The target was the enamine deaminase RidA (YjgF/YER057c/UK114 family) from Burkholderiales.

Target sequence: MRDAIIPIGMEHFHTHYHFAPAVRAGGLLFLSGQLGIGSDLTLADGIAAQIDLALHNLGQVLEAAGRSYADVVEINSFHVGPLGEHMPLFVEALARFFTAPYPAWTSVEVAGLALPGAQVEIKATALA

Starting nanobody, numbered sequentially along the chain: EVQLVESGGGVVQPGGSLRLSCVASRIDFSARSMAWYRQTPGNQRDWLATISRGSITFYADSVKGRFTVSRDNAKNTVYLQMNSLRPEDTALYYCRDLNEDYWGQGTLVTVSS

The two are predicted to dock like this:
């Protein structure tokens, strides 16, 4: 059995774009990738702000599933632009949002993301 | 107001060296990750090097092995040591506070015989 997790304010992803913000299955929580967008779908201005907002949005989905950042076991981060522009900021953000033991992490540079102007996307897997 | 002021640019022959400085004021400099960029006319600024608040360094492939970024927190200063300079290194060089997205005014480096 699987359950879709749809936080208040994120219904349009499920109804219009046909994906769930998260899916609970097999003892795990699979979170869709998060961008640094606000509730009005406007991108935060700059790399640091997009990282922070993407992690806050991830937290919203976790809370809707009854979980927290401490339940995250893996993250994948996708960055537009040189990783040297992102890594110090991203590492600092991880320390603000997570505590030890930290999740497994893979980071890659990509040519682009689904929303023009998006500079970071963060996908996570957590304990259900 | 926050100011980032670059200096140390000038004219140098190919194979030469320069050391750029960027002095920060009115920021908590020790808490910032700082980066160097360069720009040629008609092009976007190119990222060159980053030094984190913890002094971890990152370099673009085009300058790796020739350029070294360093910092002196007591002087609120980030440096770019540029060695083995080439004519294609001619550009306006900028420093940037990555955390708050502040930029300096730039310092000109010209590499020509």
């Amino acid at each position: 059995m699987r359950d879709a997790i749809i936080p208040i304010g994120m219904e349009h992803f499920h109804t219009h774009y046909h994906f769930a913000p998260a899916v609970r299955a097999g003892g795990l929580l699979f979170l869709s990738g998060q961008l640094g967008i606000g509730s009005d779908l406007t991108l935060a201005d700059g790399i640091a702000a997009q990282i922070d907002l993407a992690l806050h949005n991830l937290g919203q989905v976790l809370e809707a599933a009854g979980r927290s950042y401490a339940d995250v076991v893996e993250i994948n981060s996708f960055h537009v632009g040189p990783l040297g522009e992102h890594m110090p900021l991203f590492v600092e953000a991880l320390a603000r949002f997570f505590t030890a033991p930290y999740p497994a992490w893979t980071s890659v540079e990509v040519a682009g993301l689904a929303l023009p102007g998006a500079q970071v996307e963060i996908k996570a897997t957590a304990l259900a | 107001e926050v100011q980032l002021v670059e200096s140390g640019g000038g004219v140098v022959q190919p194979g030469g060296s320069l050391r750029l400085s960027c002095v920060a004021s009115r920021i908590d400099f020790s808490a910032r990750s700082m980066a160097w960029y360069r720009q040629t006319p008609g092009n976007q600024r190119d990222w060159l090097a980053t030094i984190s608040r913890g002094s971890i360094t990152f370099y673009a492939d085009s300058v790796k092995g020739r350029f070294t970024v360093s910092r002196d927190n007591a002087k609120n200063t980030v440096y770019l040591q540029m060695n083995s300079l080439r004519p294609e290194d001619t550009a306006l060089y900028y420093c940037r506070d990555l955390n708050e997205d502040y930029w300096g005014q730039g310092t000109l480096v010209t590499v020509s015989s």

All structures and effects on binding described here were computed, not measured.

## Mutant 1: N99S

According to the structural model, N99S in the binder's CDR3 decreased binding. Asn99 had rested against target Leu89 and hydrogen-bonded to target Glu92, whereas the serine mutant could not be placed reliably. The shorter side chain may have been unable to reach these partners. The starting nanobody remained the working design.

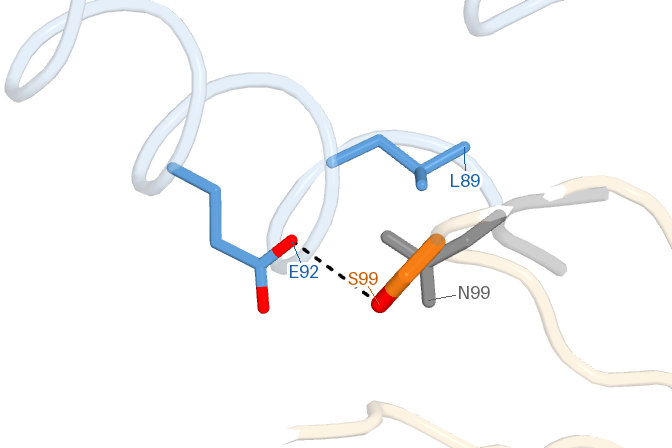
N99S near target Leu89 and Glu92, with the old side chain gray, the new one orange and target residues blue. These views use one predicted model apiece and draw its polar contacts as dashes; the discussion ignores those that don't recur across predictions.

## Mutant 2: A31R

A31R, in CDR1, was predicted to have essentially no effect on binding. Neither alanine nor arginine made a consistent contact with the target, so the added charge apparently had no partner. The replacement was not kept.

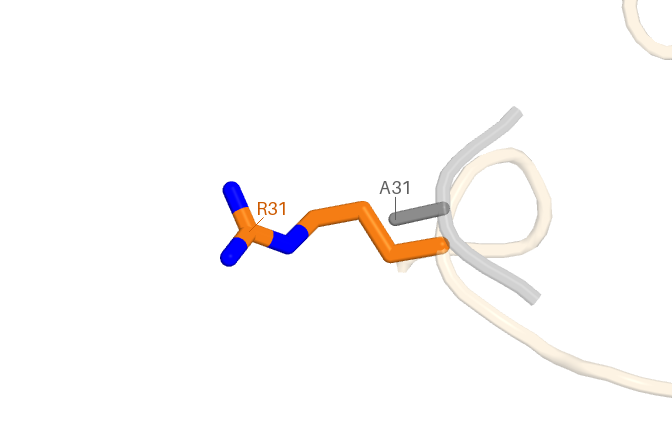
A31R, with no target residue near enough to be drawn.

## Mutant 3: S52N

Modelled in complex with the target, the CDR2 mutant S52N was seemingly a weaker binder. Asparagine lay against target Pro88 just as serine had, but binder Ser33 lost its own contact with that proline. The larger amide may have disturbed a close fit against the target's helix. Ser52 stayed.

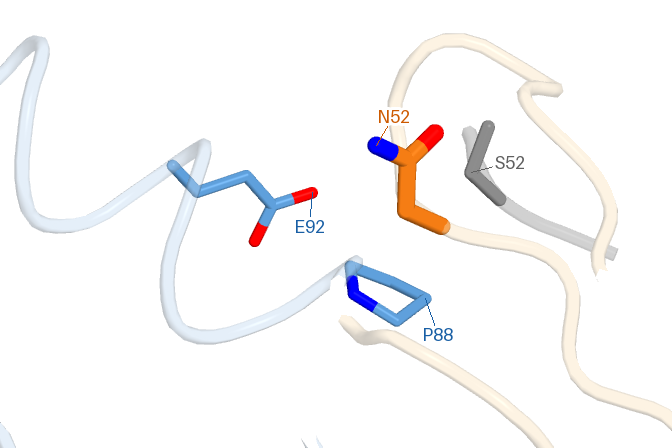
S52N beside target Pro88 and Glu92.

## Mutant 4: F58G and E100S

According to the model, F58G in CDR2 and E100S in CDR3 together increased binding. Phe58 had covered target Gly84, Met87 and Pro88, while glycine only grazed Gly84 and Pro88. Glu100 had lacked a regular partner, and serine brushed target Asp45 and Gly46.

The binder also shifted. Its Ser33 moved from target Pro88 to Leu89, its Thr50 traded a hydrogen bond to the backbone of target Gly84 for one to that of Glu85, and its Ser52 gained a hydrogen bond to target Glu92. Binder Asn99 left target Leu89.

Removing the ring may have allowed this new seating, and removing a negative charge near Asp45 may have eased repulsion, but neither replacement was tested alone. This mutant became the working design.

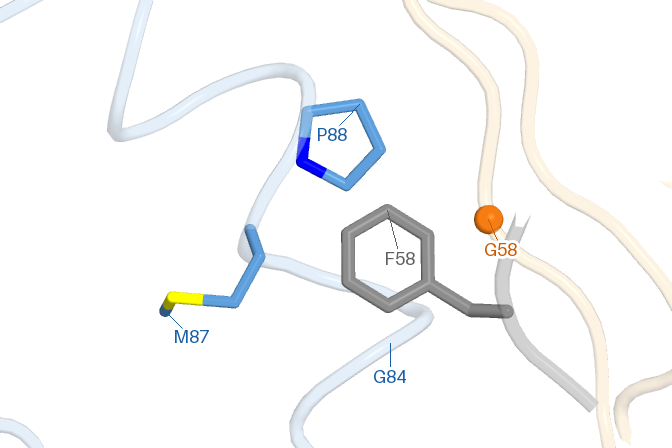
F58G with target Gly84, Met87 and Pro88.

## Mutant 5: S33W

S33W, in CDR1, was predicted to weaken binding greatly. Ser33 had sat against target Leu89, and with tryptophan no dependable complex emerged. Although an indole ring can pair well with leucine, there was probably no room for one here. The mutant was dropped.

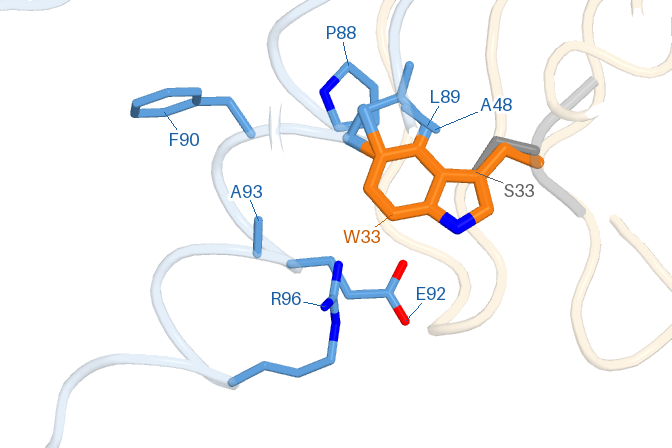
S33W among target Ala48, Pro88, Leu89, Phe90, Glu92, Ala93 and Arg96.

## Mutant 6: R53N

The modelled CDR2 mutant R53N seemed no different as a binder. Arg53 had stood near the target's Arg96, another positive charge, whereas neutral asparagine lightly touched target Glu92. Binder Ser52 gained packing against Glu92, and binder Ile56 against target Val91. However, binder Leu98 lost its backbone hydrogen bonds to target Ile47 and Ala48. Gains and losses may have cancelled, and Arg53 was retained.

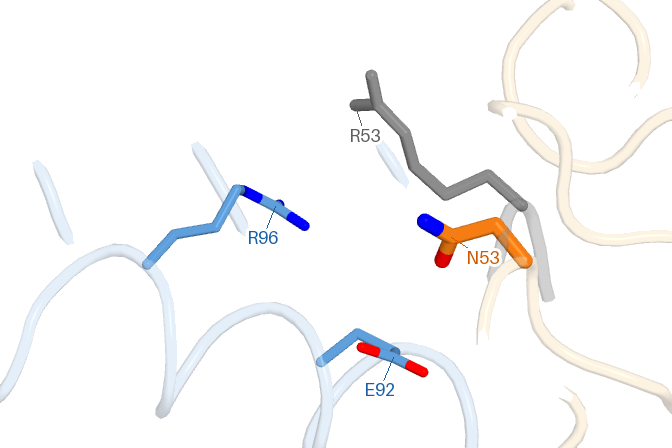
R53N near target Glu92 and Arg96.

## Mutant 7: S52K

According to the structural model, S52K sharply decreased binding. Ser52 had both touched target Pro88 and hydrogen-bonded to target Glu92; the lysine mutant found no convincing position. Lysine could in principle pair with the glutamate, but, as with asparagine, the site seemed too tight. It was not adopted.

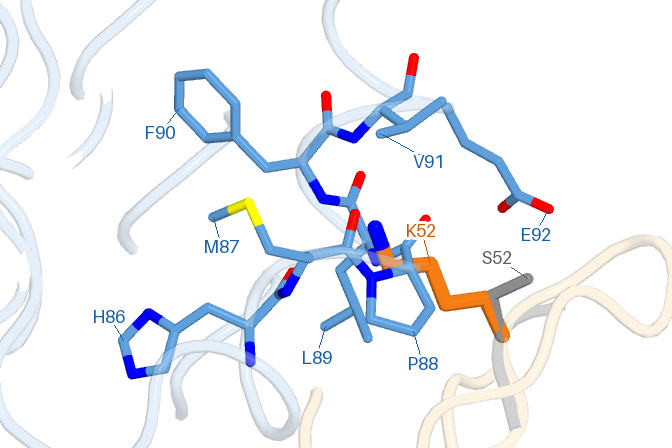
S52K laid onto the working design's pose, beside target residues His86 through Glu92.

## Mutant 8: G54Y

G54Y, in CDR2, was predicted to weaken binding severely. The backbone of Gly54 had hydrogen-bonded to target Glu92, and the tyrosine mutant had no well-defined binding mode. Glycine permits backbone angles that strain other residues, which may have mattered in this loop. Gly54 stayed.

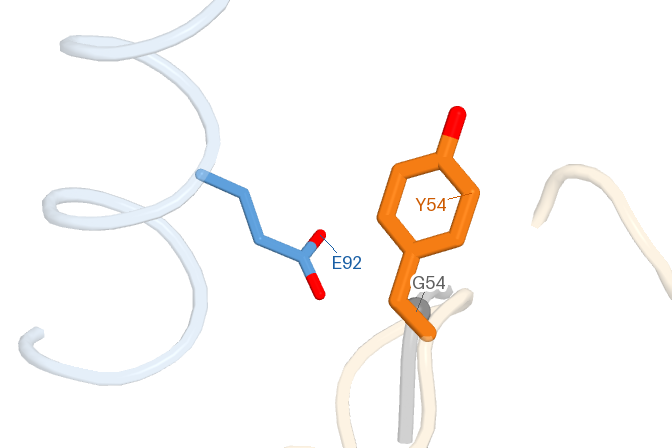
G54Y next to target Glu92.

## Mutant 9: D101H

Modelled with the target, the CDR3 mutant D101H was seemingly a much weaker binder. Asp101 had lain close to target Asp45, so removing its charge might have been expected to help, yet the histidine mutant could not be placed with confidence. The contacts did not explain this result. The working design kept its aspartate.

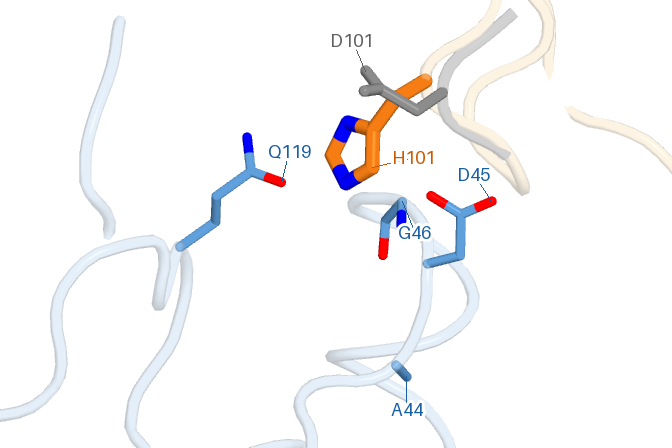
D101H near target Ala44, Asp45, Gly46 and Gln119.

## Mutant 10: G54K and G58N

According to the model, the CDR2 pair G54K and G58N decreased binding. Lys54 preserved the backbone hydrogen bond to target Glu92 and also leaned on that residue. Where Gly58 had only skimmed target Gly84 and Pro88, asparagine pressed against both and hydrogen-bonded to the Gly84 backbone. Added contacts thus did not guarantee a better prediction, and the loss could not be assigned to either replacement. Neither was kept.

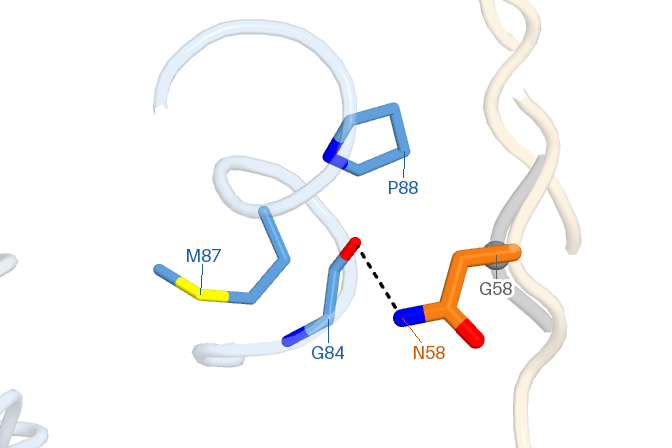
G58N with target Gly84, Met87 and Pro88.

## Mutant 11: G54N and D101F

G54N in CDR2 with D101F in CDR3 was predicted to weaken binding greatly. Gly54 had bonded through its backbone to target Glu92 and Asp101 had neighboured target Asp45, but the new complex was too uncertain to interpret. Each position had already fared badly when changed alone, so either could have been responsible. The pair was discarded.

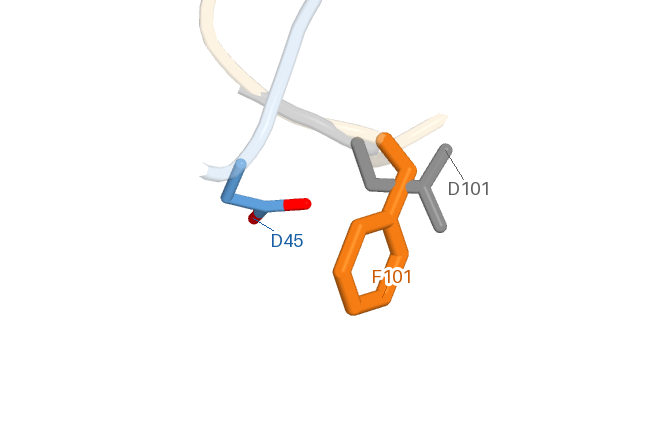
D101F laid onto the working design's pose, near target Asp45.

## Mutant 12: S52R

The modelled S52R mutant appeared to be a far weaker binder. Serine's contacts with target Pro88 and Glu92 gave way to a complex with no reliable arrangement. Arginine echoed lysine, suggesting that a complementary charge could not make up for excess length. Ser52 again stayed.

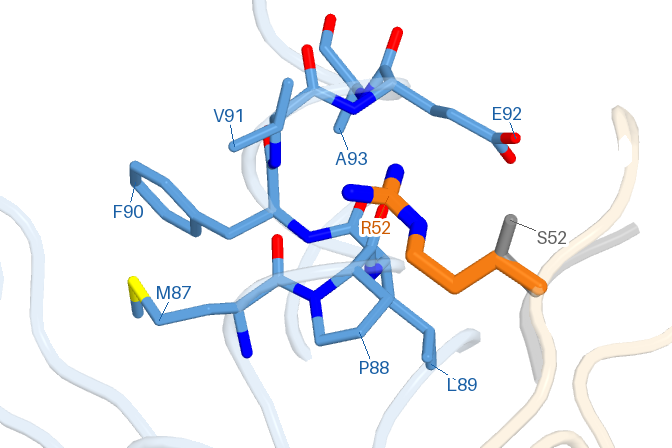
S52R laid onto the working design's pose, beside target residues Met87 through Ala93.

## Mutant 13: G54K and T57I

According to the structural model, G54K with T57I, both in CDR2, decreased binding. Lys54 again kept the backbone hydrogen bond and lay against target Glu92, while Ile57, like threonine, made only glancing contact with target Pro88. Lys54 was shared with Mutant 10 and so was a plausible cause, perhaps through loop strain, but it was never tested alone. The working design was unchanged.

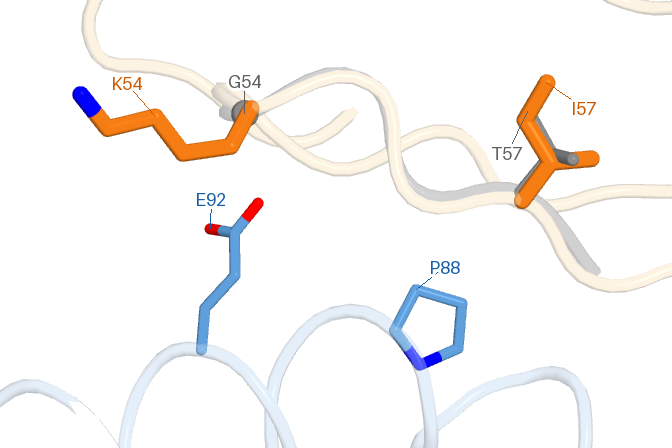
G54K and T57I with target Pro88 and Glu92.

## Mutant 14: N99R

N99R was predicted to weaken binding severely. In the working design Asn99 rested on target Ala48, and the arginine mutant did not settle into a trustworthy pose. Despite nearby target Asp45 and Asp52, a long charged chain may have suited the small nonpolar alanine poorly. It was not carried forward.

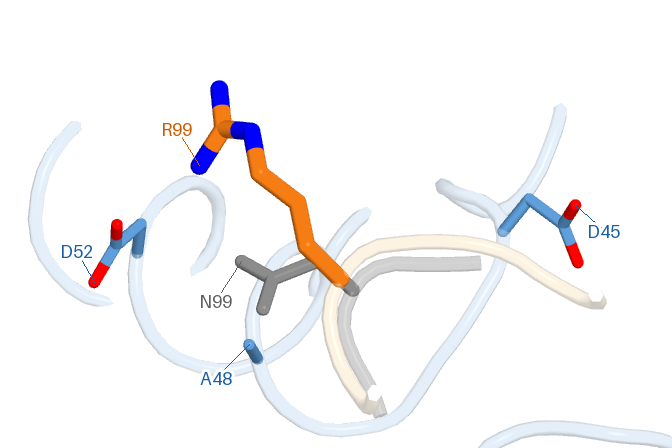
N99R near target Asp45, Ala48 and Asp52.

## Mutant 15: N99Y

Modelled in complex with the target, N99Y was seemingly a stronger binder. Asparagine had touched target Ala48, whereas tyrosine covered both Ala48 and Ala49, and its backbone hydrogen-bonded to that of target Gly46. Binder Asp101 also came to rest against Gly46. A flat ring probably covered the alanine methyl groups better than a small polar or flexible charged side chain could. This mutant became the working design.

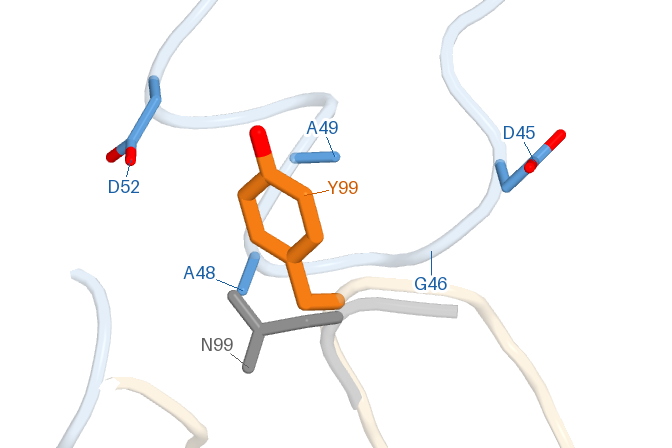
N99Y with target Asp45, Gly46, Ala48, Ala49 and Asp52.

## Mutant 16: S52P

According to the model, S52P greatly decreased binding. Proline still touched target Pro88 but had no hydroxyl to bond with target Glu92. Binder Gly54 and Ile56 also lost their contacts with Glu92, and binder Ser33 left target Leu89. New packing of binder Thr50 on Leu89 and Arg53 on Glu92 evidently did not compensate. The rigid ring may have reshaped CDR2, and it was not kept.

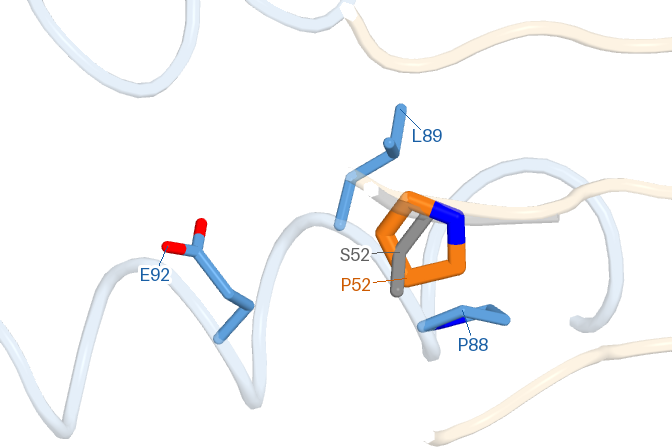
S52P beside target Pro88, Leu89 and Glu92.

## Mutant 17: R96V and D101L

R96V with D101L, both in the binder's CDR3, was predicted to weaken binding greatly. Binder Arg96 had formed a salt bridge with target Glu85, and Asp101 had lain against target Asp45 and Gly46. The mutant gave no credible complex. Valine could not supply the salt bridge, but every mutant lacking Asp101 had fared badly, so the effects could not be separated. Neither replacement was kept.

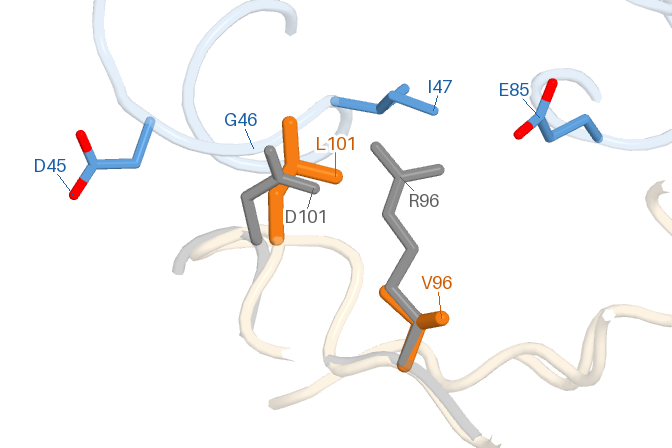
R96V and D101L laid onto the working design's pose, with target Asp45, Gly46, Ile47 and Glu85.

## The final design

The best design was Mutant 15, carrying F58G, N99Y and E100S. It was predicted to bind far better than the starting nanobody, although confidence in its interface was only moderate.

Final sequence: EVQLVESGGGVVQPGGSLRLSCVASRIDFSARSMAWYRQTPGNQRDWLATISRGSITGYADSVKGRFTVSRDNAKNTVYLQMNSLRPEDTALYYCRDLYSDYWGQGTLVTVSS

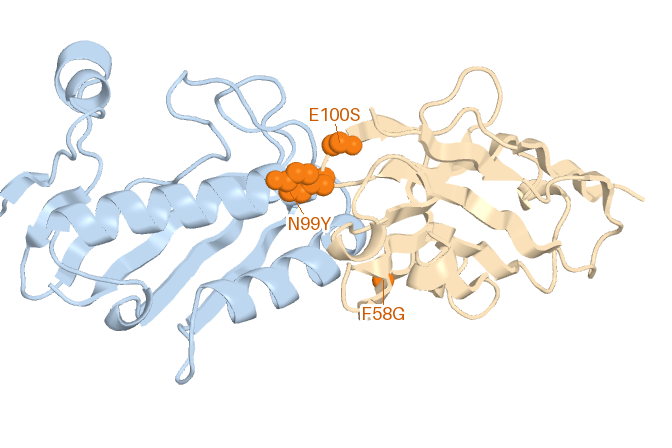
The whole final complex, with the target pale blue, the binder pale orange and side chains that differ from the start as orange spheres.

## What the target wanted

Along the target's helical stretch from Gly84 to Glu92, the predictions favored small residues at close quarters: binder Ser33 against Leu89, Ser52 against Pro88 and bonded to Glu92, and Gly54 offering its backbone to Glu92. Binder Arg96 and Tyr37 supplied a positive charge and a hydrogen bond for target Glu85, while binder Trp47, Thr50 and Ile56 added packing, though none of these was varied alone.

At the target's patch from Asp45 to Ala49, the predictions favored backbone hydrogen bonds from binder Leu98 and Tyr99, an aromatic ring at position 99 over the alanines, and retention of Asp101. Gly58 and Ser100 were supported only as a pair, and positions 31 and 53 tolerated the replacements tried.

The predictions argued against bulk at binder position 33, larger or rigid residues at 52, replacing Gly54 or Asp101, and serine or arginine at 99. Fit appeared to matter more than adding contacts or placing positive charges near the target's acidic residues.